The target is an RNA polymerase alpha subunit C-terminal domain-containing protein from Bacteroidales.

Target sequence: MKRMNVKTYISNTYIPIGSYMVIRKALMQAGIVTVEDLCRKTEEELSSIPFIKGKNLQAIKDMLAEKGLHTGMSQEEINVYDTIYWSNL

Starting nanobody, numbered sequentially rather than by an antibody scheme: QLQLVESGGGLVQAGGSLRLSCTASGSADYMGWFRQGPGKEREFVAYIRIESGGTYYADSVKGRFTISRDNAKNTLYLQMNSLKSEDTAVYYCAAVTFPGGPFRVVWGKGTRVTVSS

The predicted pose of the binder on its target:
């Protein structure tokens, strides 16, 4: 399972769903720009964003899970993930 | 569910040595040490990848600190040599369950290390 740089812009991620452009726009308008920003949001917080429900939310969660990430990560967890990512390049 | 218990902290003079221990109640994919000095953020010290035994160190401790593990005792060690006042911190053991499960970090309660000049 391949880790990723959490500072990656969401616009540069592969969200596996046909509505990905709607998702990207909604996240950007909510101030969620990077994968790190996305991981810091709980599932509940994300579901409050227009269009981020049901299959769209599940697609976001699936994209994160492929990289060993998830919603609701603490900053400390993200920092540990990032440390491991850079030390294994 | 996974629990980590650190020990071995204390007061030591600059130039001295200490050995920290961390006993884990279960398995992890990575184990390591982080530290938090007075008024500072928690920072990386060293970790070991359990599967391969590969070790990784922060530049500030490279050559002075050695991380190791006793698999039979499920215990992680940090040998700290040539200690400096800037090594003064609370040292936290950390365990990571990835890729063997969802990414999670489990922290110990920490053990205090004070390096006097």
């Amino acid at each position: 399972m391949k880790r990723m740089n959490v500072k990656t812009y969401i616009s540069n991620t592969y969200i596996p769903i046909g509505s990905y452009m709607v998702i990207r726009k909604a996240l950007m308008q909510a101030g969620i720009v990077t994968v790190e920003d996305l991981c810091r949001k709980t599932e509940e917080e994300l579901s409050s964003i227009p269009f981020i429900k049901g299959k769209n939310l599940q697609a976001i969660k699936d994209m994160l899970a492929e990289k060993g990430l998830h919603t609701g990560m603490s900053q400390e967890e993200i920092n540990v993930y990032d440390t491991i990512y850079w030390s294994n390049l | 569910q996974l629990q980590l218990v650190e020990s071995g902290g204390g007061l030591v003079q600059a130039g001295g040595s200490l050995r920290l221990s961390c006993t884990a109640s279960g398995s992890a994919d990575y184990m390591g040490w982080f530290r938090q000095g007075p008024g500072k953020e928690r920072e990386f010290v060293a970790y070991i990848r359990i599967e391969s035994g590969g070790t990784y160190y922060a530049d500030s401790v490279k050559g002075r600190f050695t991380i190791s593990r006793d698999n039979a005792k499920n215990t992680l060690y940090l040998q700290m040599n040539s200690l400096k006042s800037e090594d003064t911190a609370v040292y936290y053991c950390a365990a990571v369950t990835f890729p063997g499960g969802p990414f999670r970090v489990v922290w110990g309660k920490g053990t205090r290390v004070t390096v006097s000049s």

None of these binders was made or tested, so all structures and effects on binding are predictions.

The first step, F103Y, was disfavored by the calculation, and the starting design remained the reference, the best design so far on which each replacement was made. The binder's Phe103 had rested against target Met73, Val80, Tyr81 and Ile84. Tyrosine formed hydrogen bonds to the target backbone at Glu77 and Tyr81 but lost contact with Val80 and Ile84. The new polar bonds apparently did not make up for the nonpolar packing given up.

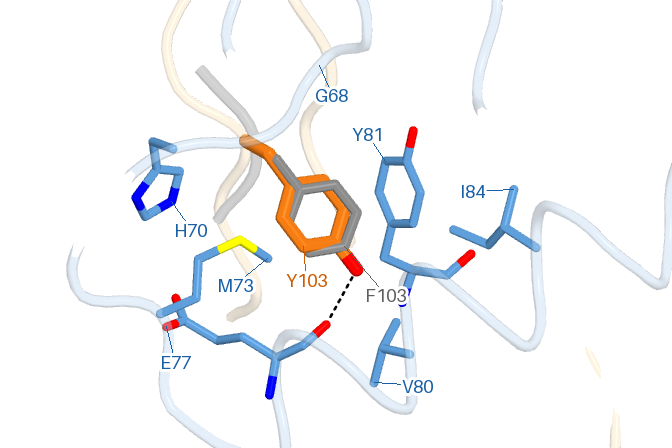
F103Y is shown with the old side chain in gray, the new one in orange, and target residues including Met73, Glu77, Val80 and Tyr81 in blue. Throughout, dashed lines are the polar contacts of just the one model drawn; the text follows the consensus of the predictions, so the two can differ.

With Y30R, predicted affinity fell. Tyr30 of the binder had lain against target Ile84 and hydrogen-bonded to target Arg3. The variant could not be placed reliably on the target, so its contacts were unknown. One plausible reading is that arginine brought a positive charge near Arg3 while removing a ring suited to Ile84.

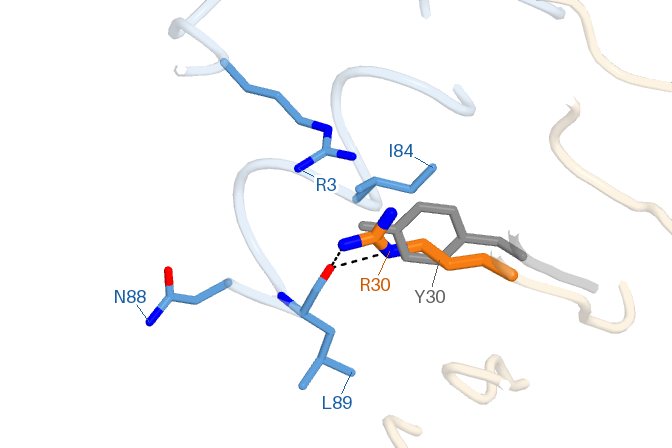
Y30R is shown beside target Arg3, Ile84, Asn88 and Leu89.

F98L scored about level with the reference and was not carried forward. The binder's Phe98 had touched target Met1, Arg3 and Gly68, whereas leucine only grazed Arg3. The salt bridge from binder Arg42 to target Glu76 also disappeared. These losses did not explain the unchanged result, but a smaller nonpolar side chain seemed tolerable in this setting.

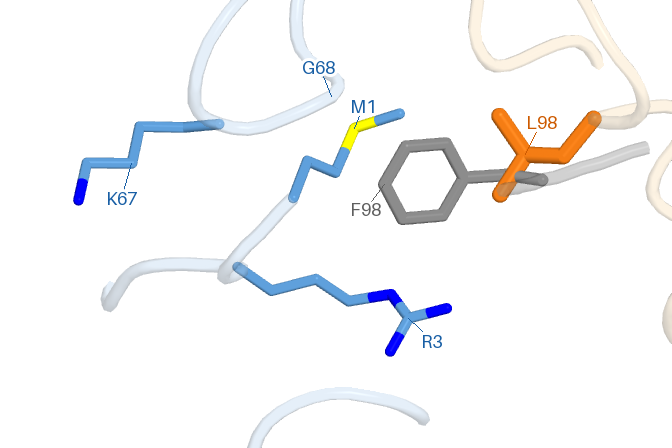
F98L is shown with target Met1, Arg3, Lys67 and Gly68.

The next replacement, Y47R, scored below the reference. Binder Tyr47 had covered Ile84 and Ser87 on a target helix and made a hydrogen bond to Asn88. No dependable binding arrangement emerged for the arginine variant. A flexible, charged side chain was probably a poor substitute for a ring next to the hydrocarbon side chain of Ile84.

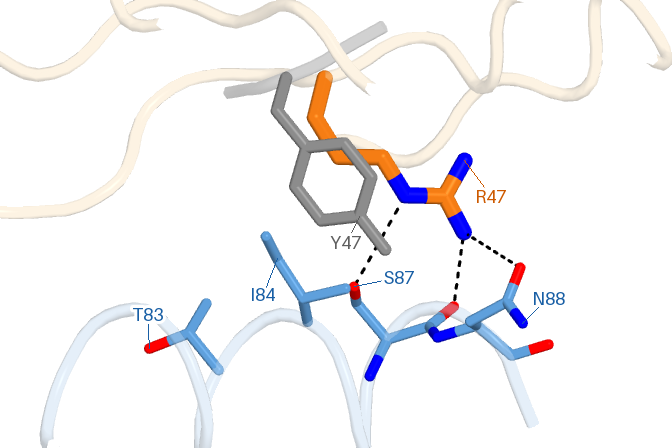
Y47R is shown next to target Thr83, Ile84, Ser87 and Asn88.

F103K was strongly disfavored by the calculation. The binder's phenylalanine had occupied the largely hydrophobic patch formed by target Met73, Val80, Tyr81 and Ile84, and with lysine the placement of the binder became uncertain. Lysine has a long hydrocarbon stem, but its charged tip is costly to remove from water, which may account for the size of the penalty.

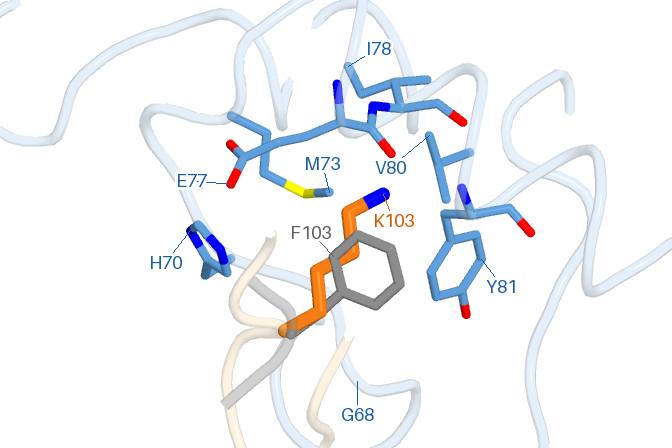
F103K is shown with the variant laid onto the earlier design's pose, near target Met73, Glu77, Val80 and Tyr81.

Predicted affinity fell with V96Q. Valine at this binder position had made a compact nonpolar contact with target Ile84. The glutamine variant gave no trustworthy model of the complex, so the cause could only be inferred: a longer side chain ending in a polar amide may have fitted poorly against isoleucine.

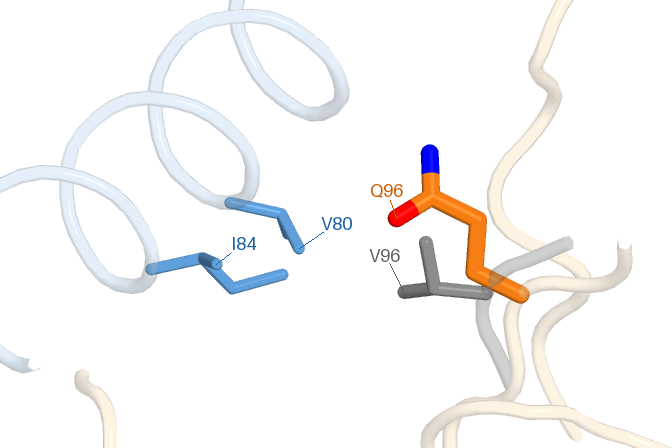
V96Q is shown with the variant superimposed on the earlier design's pose, beside target Val80 and Ile84.

Y30F was favored by the calculation and became the new reference. Removing the hydroxyl ended the hydrogen bond to target Arg3, while the ring stayed on Ile84 and also reached Tyr85. Binder Val96 and Phe98 met target Tyr85 too, with Phe98 adding a backbone hydrogen bond. In exchange, binder Tyr56 left target Ser87, Phe98 left Arg3, and Phe103 lost its backbone hydrogen bond to target His70. Taken with the arginine result, this suggested that position 30 preferred a nonpolar ring, although the gain could not be assigned to a single contact.

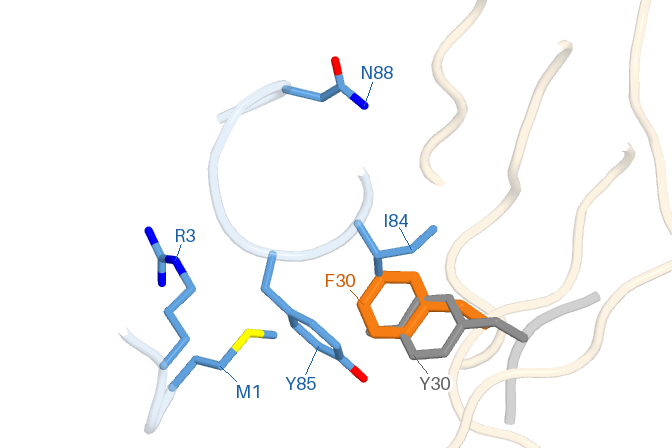
Y30F is shown among target Met1, Arg3, Ile84, Tyr85 and Asn88.

On that background, predicted affinity rose with Y47F, which was also kept. In the reference, binder Tyr47 had touched target Ile84 and Asn88 and hydrogen-bonded to the Ile84 backbone. Phenylalanine instead lay along the helix on Val80, Thr83 and Ile84. Binder Tyr56 gained target Ser87 and Leu89, and the backbone bond from binder Phe103 to His70 returned, while several of the recent contacts with target Tyr85 went away. Without a hydroxyl to satisfy, the ring may have been freer to settle on the nonpolar face of the helix.

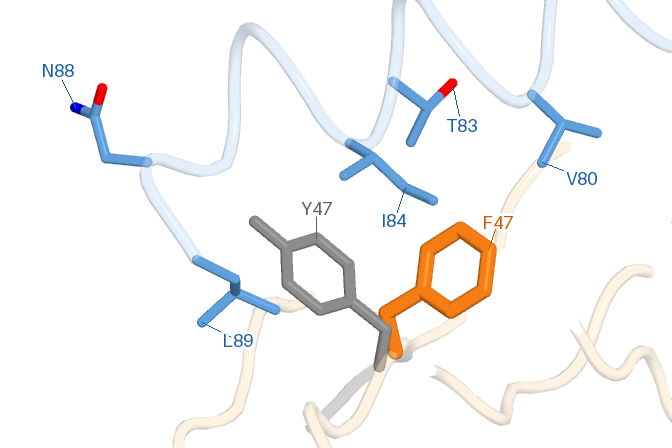
Y47F is shown with target Val80, Thr83, Ile84, Asn88 and Leu89.

F103Y, now tried alongside Phe30 and Phe47, scored below the reference. Tyrosine retained target Met73 and Tyr81 and hydrogen-bonded to the Glu77 backbone, while its own backbone switched partners from target His70 to Gly68. As in the first step, it gave up Val80 and Ile84. The same result in two backgrounds strengthened the inference that this patch accommodated the added hydroxyl poorly.

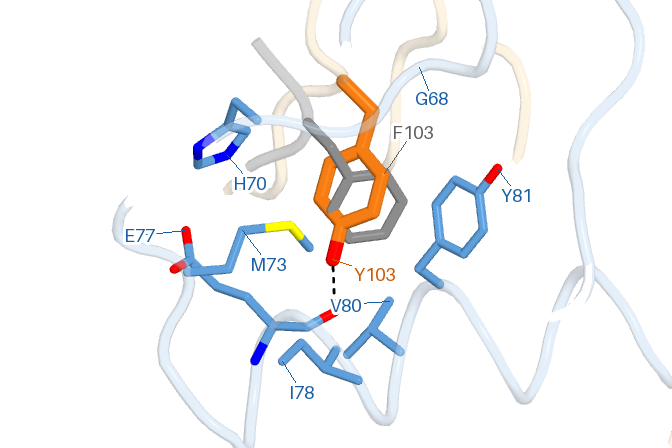
F103Y is shown near target Gly68, His70, Met73, Glu77, Val80 and Tyr81.

F103M scored above the reference and was carried forward. Methionine lay against target Glu77, Val80 and Tyr81, releasing the ring's contacts with Met73 and Ile84, and its backbone bonded to that of Gly68 in place of the bond to His70. Binder Phe98 moved from target Gly68 onto Tyr81 and Ile84, and binder Val96 reached Val80, although binder Phe47 lost Val80 and Val105 lost Glu77. Much of this rearrangement had also occurred with tyrosine, so it could not alone explain the gain. A flexible, nonpolar side chain that kept Val80 covered was a plausible difference.

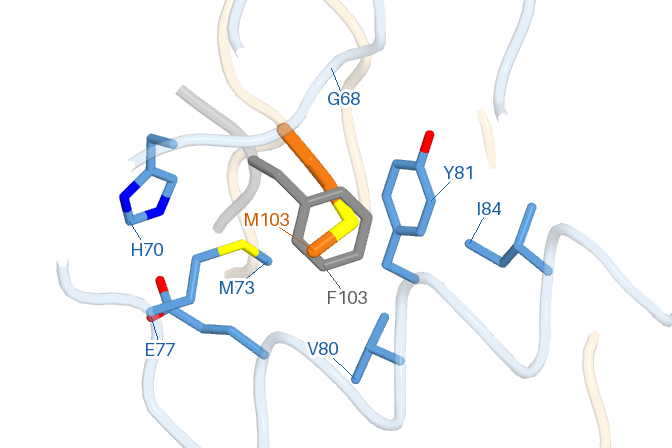
F103M is shown among target Gly68, Met73, Glu77, Val80, Tyr81 and Ile84.

With M103D, predicted affinity fell sharply. Aspartate held no consistent contact with the target, losing both methionine's packing and the backbone bond to Gly68. The salt bridge between binder Arg42 and target Glu76 broke as well, and small packing gains elsewhere did not compensate. A short, negatively charged side chain was probably doubly unsuitable on a hydrophobic patch bordered by target Glu77.

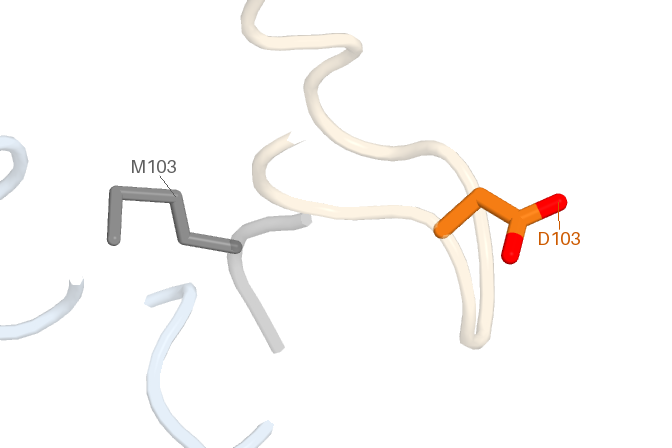
M103D is shown with the old binder laid onto the new pose, where no target residue is close enough to be drawn.

F98N scored far below the reference. By this stage binder Phe98 spanned target Met1, Arg3, Tyr81 and Ile84, and asparagine kept only Met1. Binder Val96 also lost target Val80, and binder Pro102 lost Ala65. A small polar amide presumably could not replace that broad nonpolar surface. The earlier tolerance of leucine pointed to hydrophobicity more than aromaticity, though leucine had been tried before this position reached Tyr81 and Ile84.

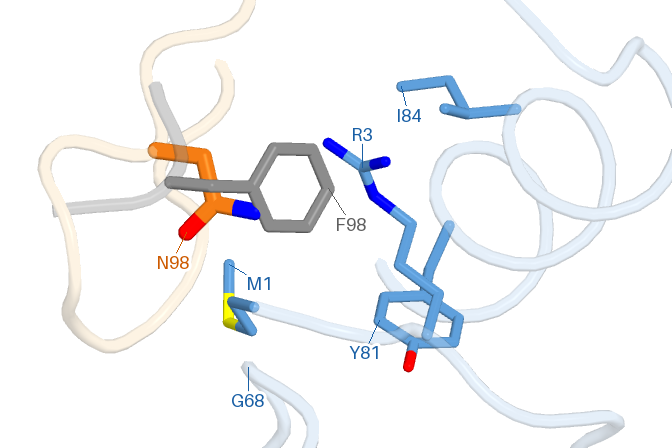
F98N is shown beside target Met1, Arg3, Gly68, Tyr81 and Ile84.

The calculation strongly disfavored M103T. Threonine preserved the backbone pairing with target Gly68 and made a further hydrogen bond to that residue's backbone. It lacked methionine's contacts with target Glu77, Val80 and Tyr81, however, and binder Val96 came away from Val80. As with tyrosine, extra hydrogen bonding at this position seemed to be worth less than the packing it displaced.

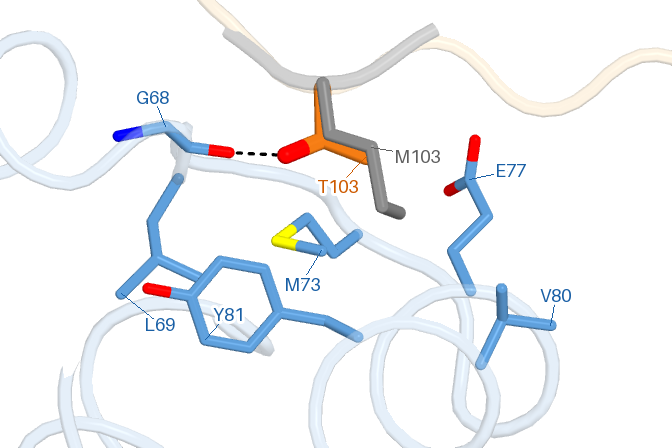
M103T is shown with target Gly68, Leu69, Met73, Glu77, Val80 and Tyr81.

R49K left predicted affinity essentially unchanged, and the reference kept its arginine. Binder Arg49 had touched target Leu89 and hydrogen-bonded to its backbone, but it also sat near the positive charge of target Arg3. Lysine retained only the packing on Leu89, and binder Tyr56 lost its contact with that residue. Relief of the repulsion may have roughly offset the lost interactions.

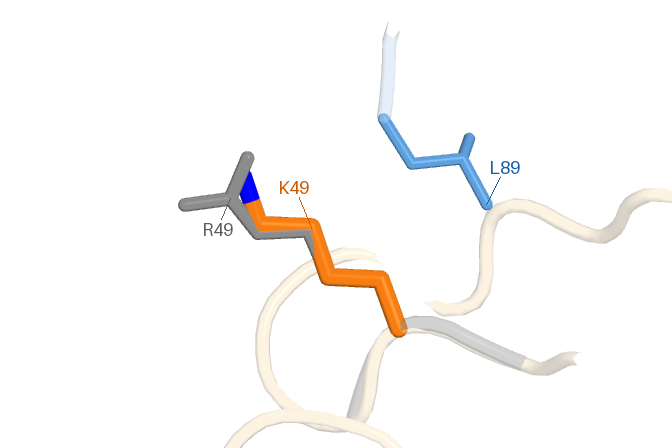
R49K is shown next to target Leu89.

P102L was neither favored nor disfavored and was not adopted. Proline and leucine at this binder position both rested on target Ala65 and His70. Elsewhere, the changes included new hydrogen bonds from binder Met103 and Arg104 to His70, and the withdrawal of binder Phe98 from target Arg3 and Tyr81. Either nonpolar residue appeared adequate, with no evident need for the rigidity of proline.

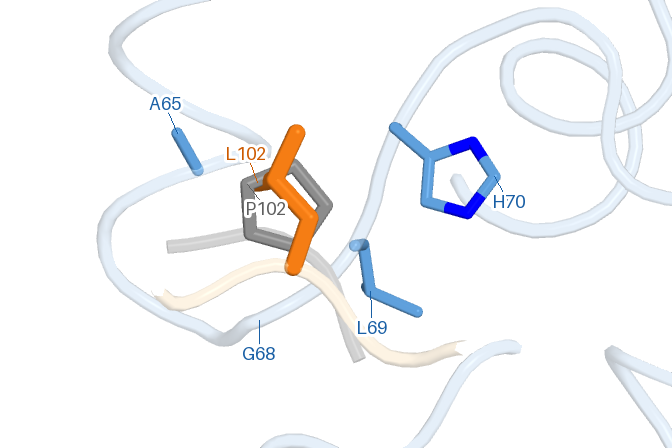
P102L is shown near target Ala65, Gly68, Leu69 and His70.

M103V scored below the reference. Valine kept the backbone bond to target Gly68, added one to His70, and touched Met73 and Tyr81, but it did not reach Glu77 or Val80. The neighboring binder Pro102 lifted off target Ala65 and His70. The penalty was smaller than for the similarly shaped threonine, which suggested that nonpolar character helped but that methionine's length mattered too.

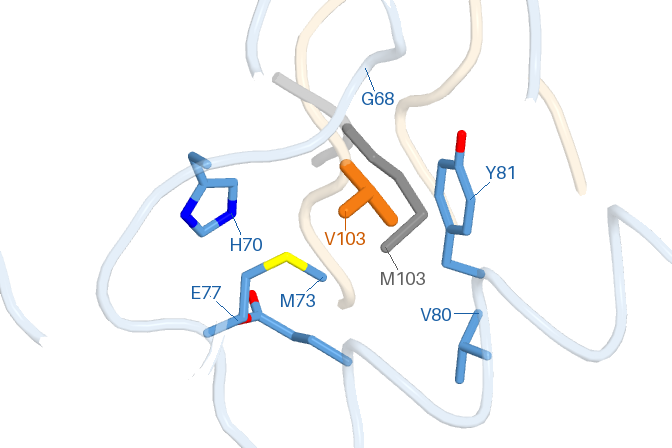
M103V is shown among target Gly68, His70, Met73, Glu77, Val80 and Tyr81.

Predicted affinity fell steeply with V105W. Binder Val105 had sat against target Val80, and the tryptophan variant could not be positioned with any certainty. Binder Phe34, Val96, Met103 and Trp107 already surrounded the same target residue, so there may have been no room for a bulky indole ring, however hydrophobic.

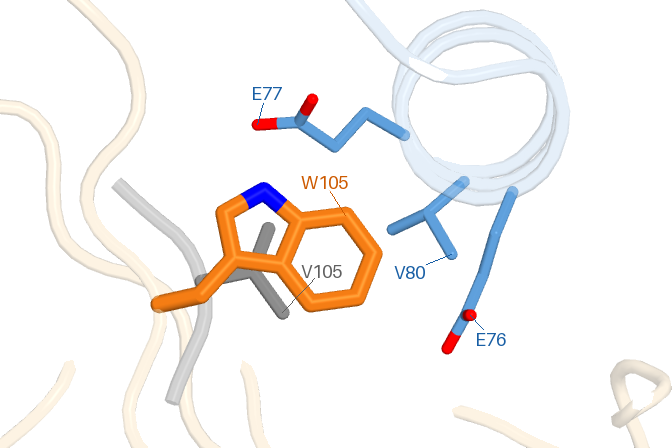
V105W is shown beside target Glu76, Glu77 and Val80.

F47L scored about the same as the reference, so phenylalanine stayed. The ring had contacted target Thr83 and Ile84, whereas leucine contacted Ile84 and Leu89, and binder Tyr56 lost its hold on Leu89. Together with the tyrosine and arginine results, this implied that position 47 needed a nonpolar partner for Ile84 that did not have to be aromatic.

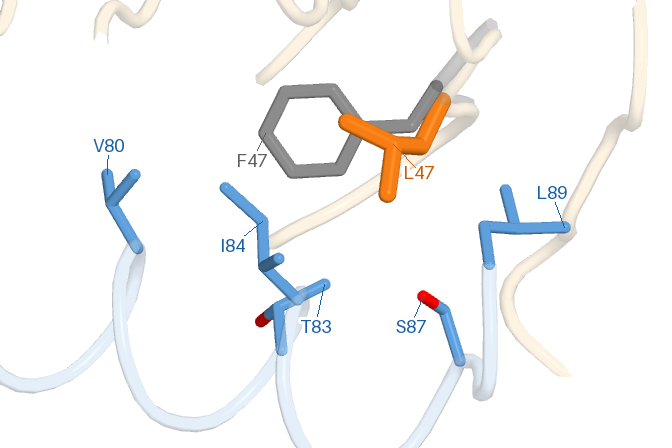
F47L is shown with target Val80, Thr83, Ile84, Ser87 and Leu89.

The best design overall was Y30F+Y47F+F103M. It scored far above the starting nanobody, and its interface was predicted with confidence.

Final sequence: QLQLVESGGGLVQAGGSLRLSCTASGSADFMGWFRQGPGKEREFVAFIRIESGGTYYADSVKGRFTISRDNAKNTLYLQMNSLKSEDTAVYYCAAVTFPGGPMRVVWGKGTRVTVSS

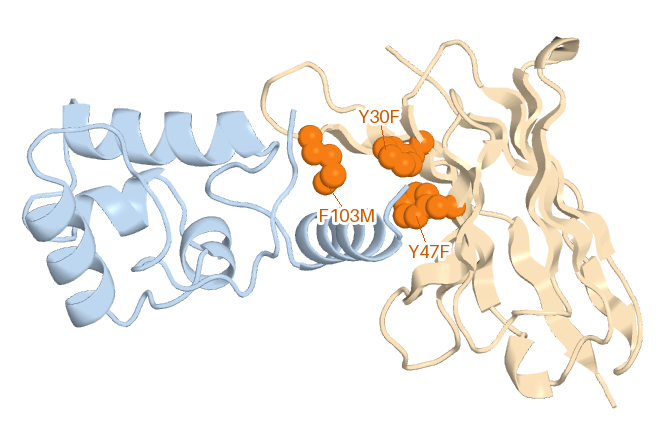
The whole final complex is shown with the target in pale blue, the binder in pale orange, and the side chains that differ from the start as orange spheres.

For this target, the predictions favored nonpolar coverage of the helix face bearing Val80, Tyr81, Thr83 and Ile84. On the binder, that meant phenylalanine at 30, phenylalanine or leucine at 47, and a long, flexible methionine at 103. Position 98 called for a sizeable hydrophobic residue, with phenylalanine bridging the target's N-terminus and the helix, while compact valines suited 96 and 105. Binder Phe34, Phe44, Tyr56 and Trp107 added packing, and Arg42 formed a salt bridge with target Glu76, but these were never varied. Binder positions 49 and 102 tolerated lysine and leucine, respectively.

The predictions argued against the charged residues tried at binder positions 30, 47 and 103, polar amides at 96 and 98, short side chains at 103, and tryptophan's bulk at 105. They also disfavored trading nonpolar contact for hydrogen bonds: at 30, 47 and 103 alike, tyrosine made additional polar contacts and still scored below phenylalanine.